The target is a response regulator from Oligoflexus sp., and the sequence used here may cover just one of its domains.

Target sequence: MIGEFIILAQSIFWREHFNRQLYRRGCQVNFLFVDDEPEILEWYVDLFRFMAPEAKLTMAADGRAALESCRSTHFSLIVTDCNMPNMDGMEFIRHLRSEDNLSRAAPVIIASGRDLPMDFIAKYDNVHEIQKPIHGQILLKLSSKLTKIPIF

The binder is a helical minibinder of 94 residues.

Starting binder sequence: MSKEELLRELRRLVDEIVKINPELEQLARNVDIVEELIDEDPEEILRQFREIIEDAIMRVLKDEIELTVEEKNEVLRKLFKIKRLVEEYIKQLQ

Predicted structure:
Amino acid sequence: MIGEFIILAQSIFWREHFNRQLYRRGCQVNFLFVDDEPEILEWYVDLFRFMAPEAKLTMAADGRAALESCRSTHFSLIVTDCNMPNMDGMEFIRHLRSEDNLSRAAPVIIASGRDLPMDFIAKYDNVHEIQKPIHGQILLKLSSKLTKIPIF
Amino acid sequence: MSKEELLRELRRLVDEIVKINPELEQLARNVDIVEELIDEDPEEILRQFREIIEDAIMRVLKDEIELTVEEKNEVLRKLFKIKRLVEEYIKQLQ
Repeated sequence: MIGEFIILAQSIFWREHFNRQLYRRGCQVNFLFVDDEPEILEWYVDLFRFMAPEAKLTMAADGRAALESCRSTHFSLIVTDCNMPNMDGMEFIRHLRSEDNLSRAAPVIIASGRDLPMDFIAKYDNVHEIQKPIHGQILLKLSSKLTKIPIF
Repeated sequence: MSKEELLRELRRLVDEIVKINPELEQLARNVDIVEELIDEDPEEILRQFREIIEDAIMRVLKDEIELTVEEKNEVLRKLFKIKRLVEEYIKQLQ
């Protein structure tokens, strides 16, 4: 019934109201998603467009494209796959942290199907591992913590 | 896309979701309502249906529905596809 629609919509309305407080005058928030699988990039974009509608979302198919984007744009968050052709996620992070770019210190979430070497994680500041298959809630909570934006 | 194509895709995607977890059966009832009422005010009925889909997305993200991580990701992909189809059709009406 239409009345049942209205009741459900009220719960979404309150969530959208609370999410708007993150937006400040003149603040532009940019997120980067790096994965060689187009379906995974689409999933990230769907999720973050829904949960962080004020953010600008950028996609890259590998670490080389991601690094090029970081040279021209300051990203508040980067989410990258580990295994990618041309430049994998670990190699991307190494270049990101060592080369001139606008996102050099950005928080990076790296998604892996296996544990990353502990010395890699310890070597690079602000790099955070998440295990595959990616749990959307865990990704969103970590993203909120790292960006200080109330995404979830 | 035609109304009939939209309704067929909404039904297909929702039936797939309910097969994964029958706790989401109410979505199928909401498609019944859309099919019954869409001709009366297509934009308003579809905007309300979109809000129901968005609430379902939020409930899955909050772990309010018992699903494995892989099932959650599959259900979310289908819910987002439904949301996109509805939004595209609403734009078409404008």

The site includes a helical face of the target bearing Trp43, Leu47, Phe50 and Met51 alongside the acidic Glu42 and Asp46. It extends to the stretch from Pro133 to Leu140, to Phe152, and to the N-terminal segment around Phe5. The starting binder meets it mainly with helices 3 and 4. All structures and binding outcomes here come from computational prediction, and none is measured. In each round, a script edits the best design so far, called the reference.

## Round 1: F49W

Binder Phe49, in helix 3, only grazes target Phe5. Replacing it with tryptophan is predicted to be neutral. The larger ring makes the same marginal contact, so the extra aromatic surface apparently goes unused. The starting design remains the reference.

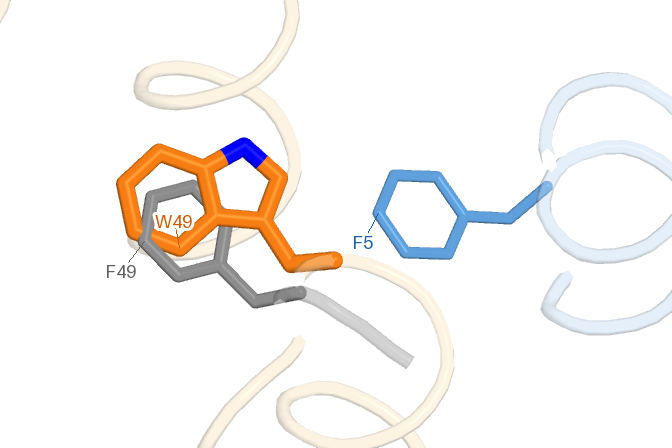
F49W beside target Phe5, with the old side chain in gray, the new one in orange and target residues in blue. Dashes in these pictures mark polar contacts in a single prediction; only those that persist from model to model count as bonds in the text.

## Round 2: Q26T

Gln26 sits in binder helix 2 and has no lasting contact with the target. The edit is expected to reduce affinity and is dropped. Thr26 makes no lasting contact either, leaving the interface without an explanation. One possibility is that threonine, branched close to the backbone, suits the helix less well than glutamine.

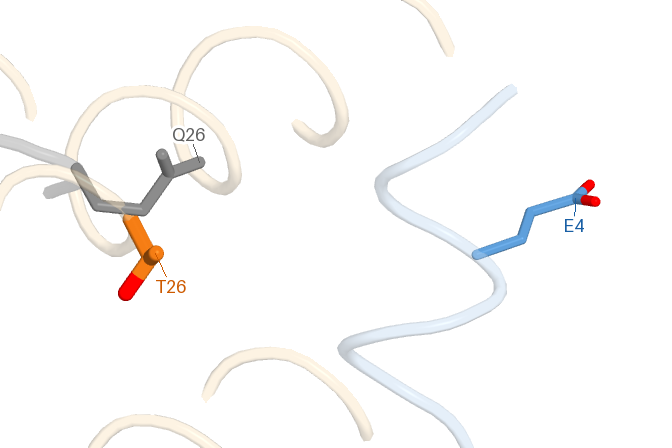
Q26T, shown with target Glu4.

## Round 3: L76I, F80Y and K83I

All three edits fall in binder helix 4. Leu76 brushes target Trp43, Phe80 lies against Asp46, Leu47 and Phe50, and Lys83 rests on Phe50. Predicted affinity decreases sharply, and the set is discarded.

The complex can no longer be modelled with confidence, so the new contacts are unknown. A tyrosine hydroxyl may fit poorly in a largely nonpolar spot, or two β-branched isoleucines may disturb the helix. The round cannot separate these possibilities.

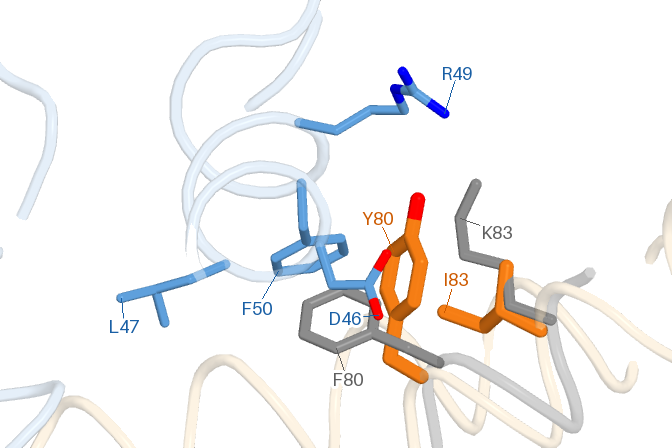
F80Y and K83I, with target Asp46, Leu47, Arg49 and Phe50.

## Round 4: D55Y

Binder Asp55, in helix 3, lightly touches target Leu8 and Ser11. With tyrosine there, the design is predicted to bind worse, so aspartate stays. Tyr55 finds no consistent partner. A small polar group may suit the neighbourhood of the serine better than a bulky ring, although the original contacts are too faint to settle this.

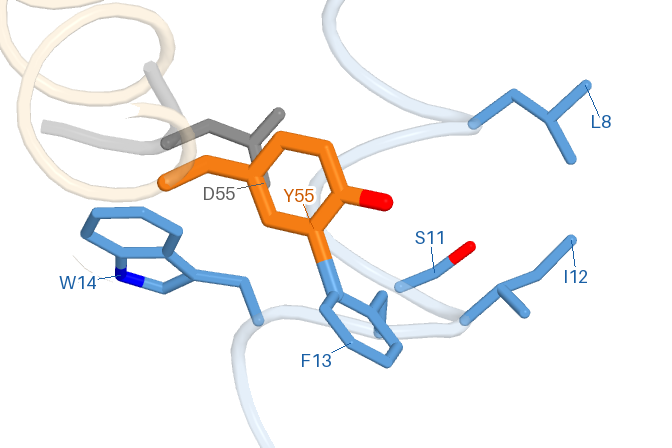
D55Y near target Leu8, Ser11, Ile12, Phe13 and Trp14.

## Round 5: E51L

Glu51 of binder helix 3 skims target Ala9 and Ile12. Leucine is predicted to be tolerated, with no gain, and the reference is unchanged. Leu51 does not settle against either residue, which suggests that nearby nonpolar groups are not enough to make a hydrophobic edit useful.

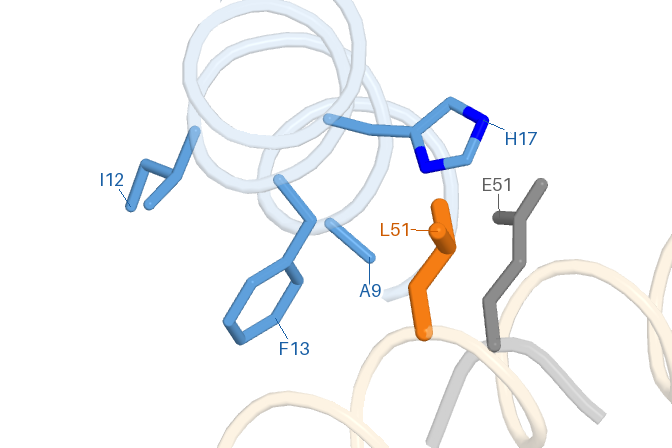
E51L, with target Ala9, Ile12, Phe13 and His17.

## Round 6: R84H

In helix 4, binder Arg84 forms salt bridges with target Glu42 and Asp46. The change to histidine is predicted to be deleterious and is not kept. His84 lies against Asp46 and hydrogen-bonds to it, but both salt bridges are gone. Histidine is shorter and mostly uncharged at neutral pH, so it probably cannot serve the two carboxylates as arginine does.

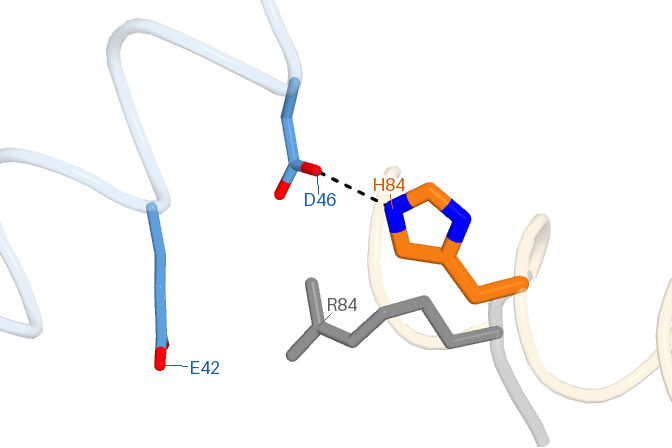
R84H opposite target Glu42 and Asp46.

## Round 7: M58K

Binder Met58, in helix 3, nestles against target Phe50 and Met51. Lysine here is expected to reduce affinity greatly, and Met58 is retained. No reliable binding arrangement emerges for the variant. The two side chains are similar in length, so the likely problem is the cost of placing a charge against a hydrophobic patch.

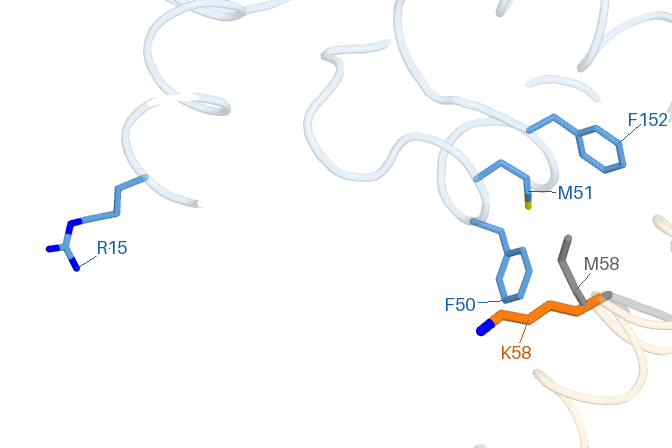
M58K among target Arg15, Phe50, Met51 and Phe152.

## Round 8: I45V

Ile45, in binder helix 3, contacts target Ile2. Shortening it to valine leaves predicted affinity about the same, and the edit is not adopted. Val45 meets Phe5 instead, while binder Gln48 and Glu51 pick up target Ile7 and Met58 picks up Ser11. The target's N-terminal segment seems able to settle in several comparable ways.

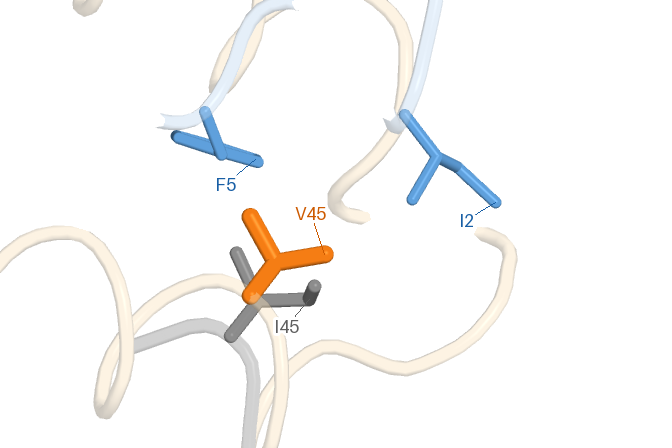
I45V, with target Ile2 and Phe5.

## Round 9: L37Y

Leu37 lies in binder helix 2 without a persistent target partner. Tyrosine is predicted to be beneficial, and this design becomes the reference.

Tyr37 has no persistent partner either. Elsewhere, binder Val69 and Glu70 lose their packing against target Pro133, and Asn73 loses its packing against Trp43. These contacts do not account for the gain.

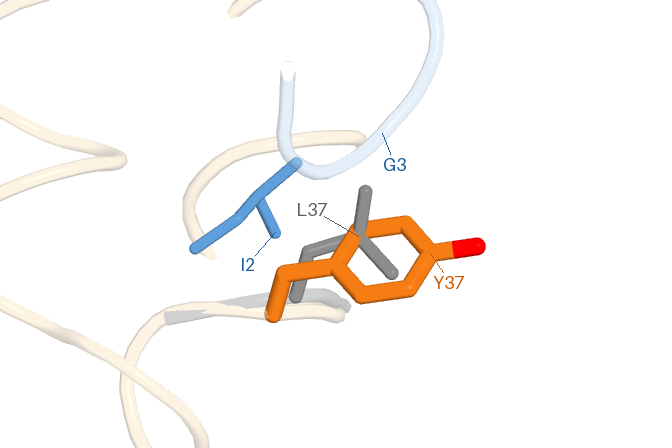
L37Y near target Ile2 and Gly3.

## Round 10: K83L

Binder Lys83, in helix 4, leans on target Phe50. The edit is predicted to be neutral and is not carried forward. Leu83 keeps that contact, and binder Val69 regains target Pro133. The hydrocarbon part of lysine probably supplies what Phe50 needs, with the charge mattering little. This shows that losing that charge need not be costly, though it does not test the isoleucine of round 3.

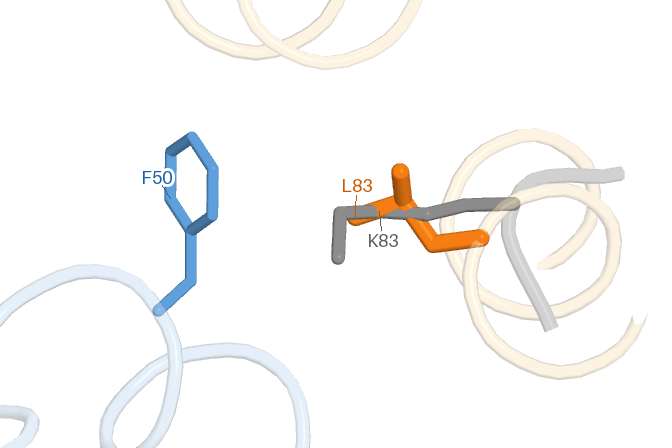
K83L against target Phe50.

## Round 11: E44L, K62E and R84Q

In binder helix 3, Glu44 makes no regular target contact and Lys62 grazes Gln137 and Phe152. Arg84, in helix 4, lies along target Glu42 and pairs with both it and Asp46. The combination is predicted to be severely damaging, and all three edits are dropped.

The model gives no trustworthy placement of the binder. Glutamine cannot form the salt bridges of Arg84, a plausible contributor given round 6. The charge reversal at 62 and the leucine at 44 could also play a part.

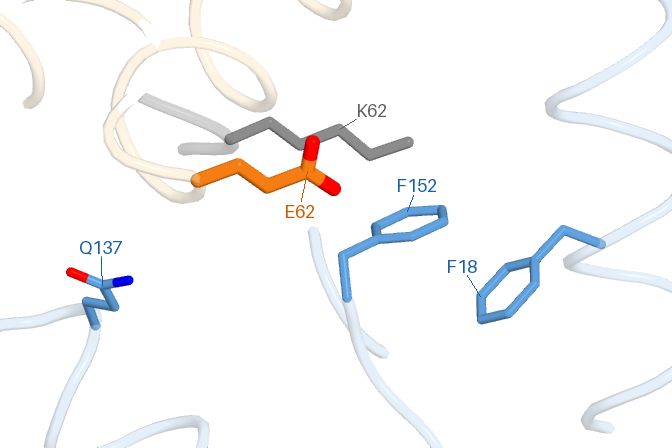
K62E, with target Phe18, Gln137 and Phe152.

## Round 12: K72Q

Lys72, in binder helix 4, hydrogen-bonds to target His135 in the starting design but has no stable contact in the current reference. With glutamine, predicted affinity increases, and the reference now carries L37Y and K72Q.

Gln72 rests against His135. Nearby, binder Asp63 gains a hydrogen bond to His135, Leu61 reaches Gly136, and Val69 returns to Pro133. A shorter side chain with no positive charge may let this target loop sit more snugly against the binder.

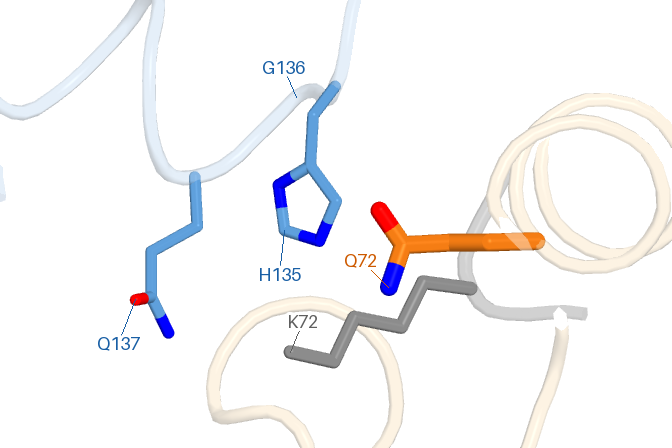
K72Q beside target His135, Gly136 and Gln137.

## Round 13: Y37K, I52K and Q72E

In this reference, neither Tyr37 in binder helix 2 nor Ile52 in helix 3 holds a target contact, while Gln72 touches target His135. Together the edits are predicted to be tolerated without benefit, so the reference stands.

The binder shifts on the target. Glu72 hydrogen-bonds to His135, and neither new lysine finds a partner. Glutamate fits the idea that position 72 suits a polar residue shorter than lysine, but gains and losses among the three edits could be cancelling.

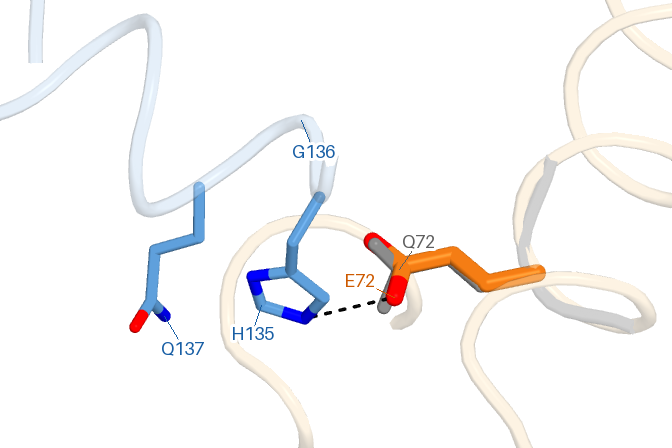
Q72E, with target His135, Gly136 and Gln137.

## Round 14: E51L

This helix 3 edit returns on the current reference, where binder Glu51 makes only glancing contact with target Leu8. Predicted affinity is essentially unchanged, and glutamate stays. This time Leu51 does lie against target Ile12. Perhaps the contact is too peripheral to count for much.

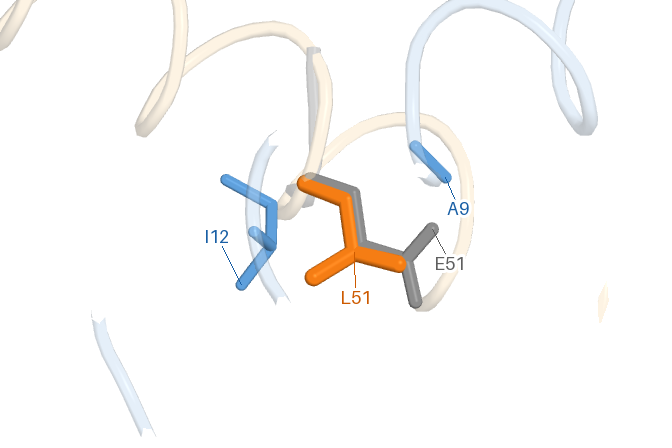
E51L near target Ala9 and Ile12, with the old binder laid onto the new pose.

## Round 15: I33V, I45T and E66P

Binder Ile33 is in helix 2, Ile45 in helix 3, and Glu66 in the loop leading to helix 4. None has a sustained target contact in the reference. The set is expected to enhance affinity, and all three edits enter the new reference.

Val33 now meets target Phe5, and Thr45 meets Ile2 and Phe5. Binder Gln26 and Arg29 close against target Ile6, and Asn30 hydrogen-bonds to its backbone. The smaller side chains may make room for the N-terminal segment along helices 2 and 3, while Pro66, which stays off the target, may stiffen its loop. No single edit can be credited, and shrinking residue 45 to valine on its own was predicted to be neutral in round 8.

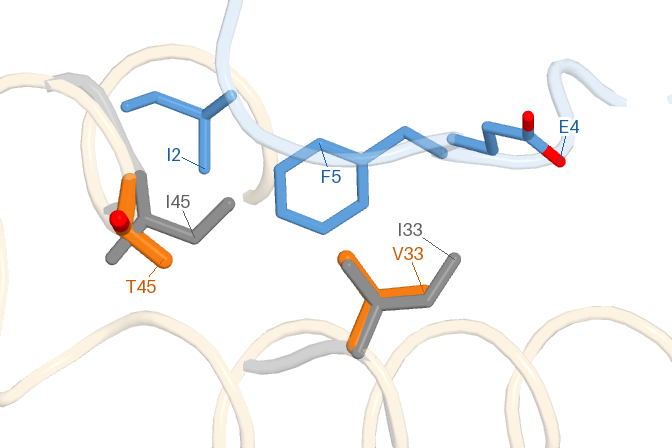
I33V and I45T with target Ile2, Glu4 and Phe5, the old binder laid onto the new pose.

## Round 16: K81R

Lys81, in binder helix 4, does not engage the target. Arginine is predicted to be neutral and is not taken up. It also stays clear of the target, so this exchange of positive side chains probably has little to act on.

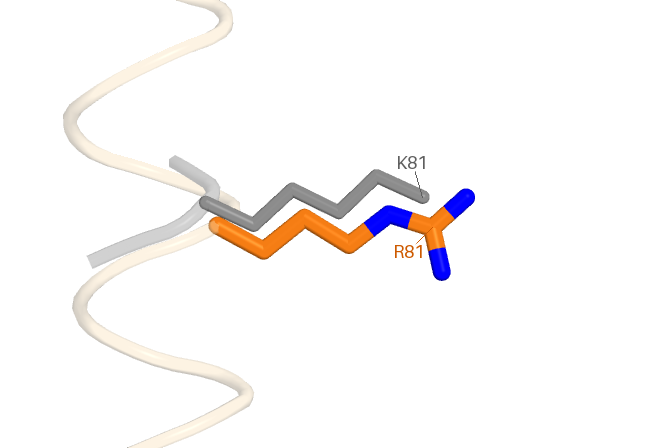
K81R, with no target residue close enough to draw.

## Round 17: V86A

Binder Val86, also in helix 4, is out of contact with the target. The alanine variant is predicted to bind about as well, and the reference is kept. Ala86 makes no contact, and a hydrogen bond from binder Asp55 to target Ser11 disappears, suggesting that this bond alone carries little weight.

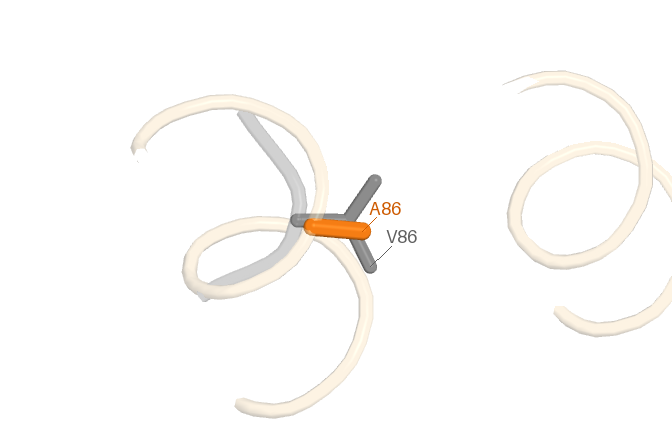
V86A, which has no target residue near enough to show.

## The final design

The best design is the reference from round 15, carrying I33V, L37Y, I45T, E66P and K72Q. It is predicted to bind far better than the start, and its interface is modelled with confidence.

Final binder sequence: MSKEELLRELRRLVDEIVKINPELEQLARNVDVVEEYIDEDPEETLRQFREIIEDAIMRVLKDEIPLTVEEQNEVLRKLFKIKRLVEEYIKQLQ

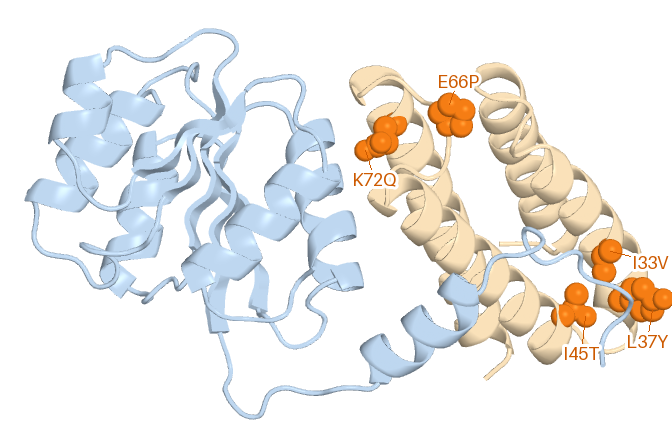
The final complex, with the target in pale blue, the binder in pale orange and side chains that differ from the start as orange spheres.

## What this target wants

The predictions favor hydrophobic cover for target Leu47, Phe50 and Met51, supplied by binder Ile57, Met58, Leu61 and Phe80. The clearest single-edit warning is against lysine at 58. Position 83 accepts either lysine or leucine against Phe50. Next to this patch, the acidic Glu42 and Asp46 appear to want a long, positive side chain, as in Arg84.

Around target His135, the models favor glutamine over lysine at binder position 72, with Asp63 hydrogen-bonding to the histidine and Asn73 to the backbone of Ile134. For the target's N-terminal segment, they favor a surface that combines the compact Val33 and Thr45 with Tyr37, which touches Ile2 and Gly3 in the final model, and Asn30, which bonds to the Ile6 backbone.

The predictions argue against threonine at 26, tyrosine at 55, histidine at 84, and the combined edits of rounds 3 and 11. Extra hydrophobic surface at 49 or 51 brings no expected gain.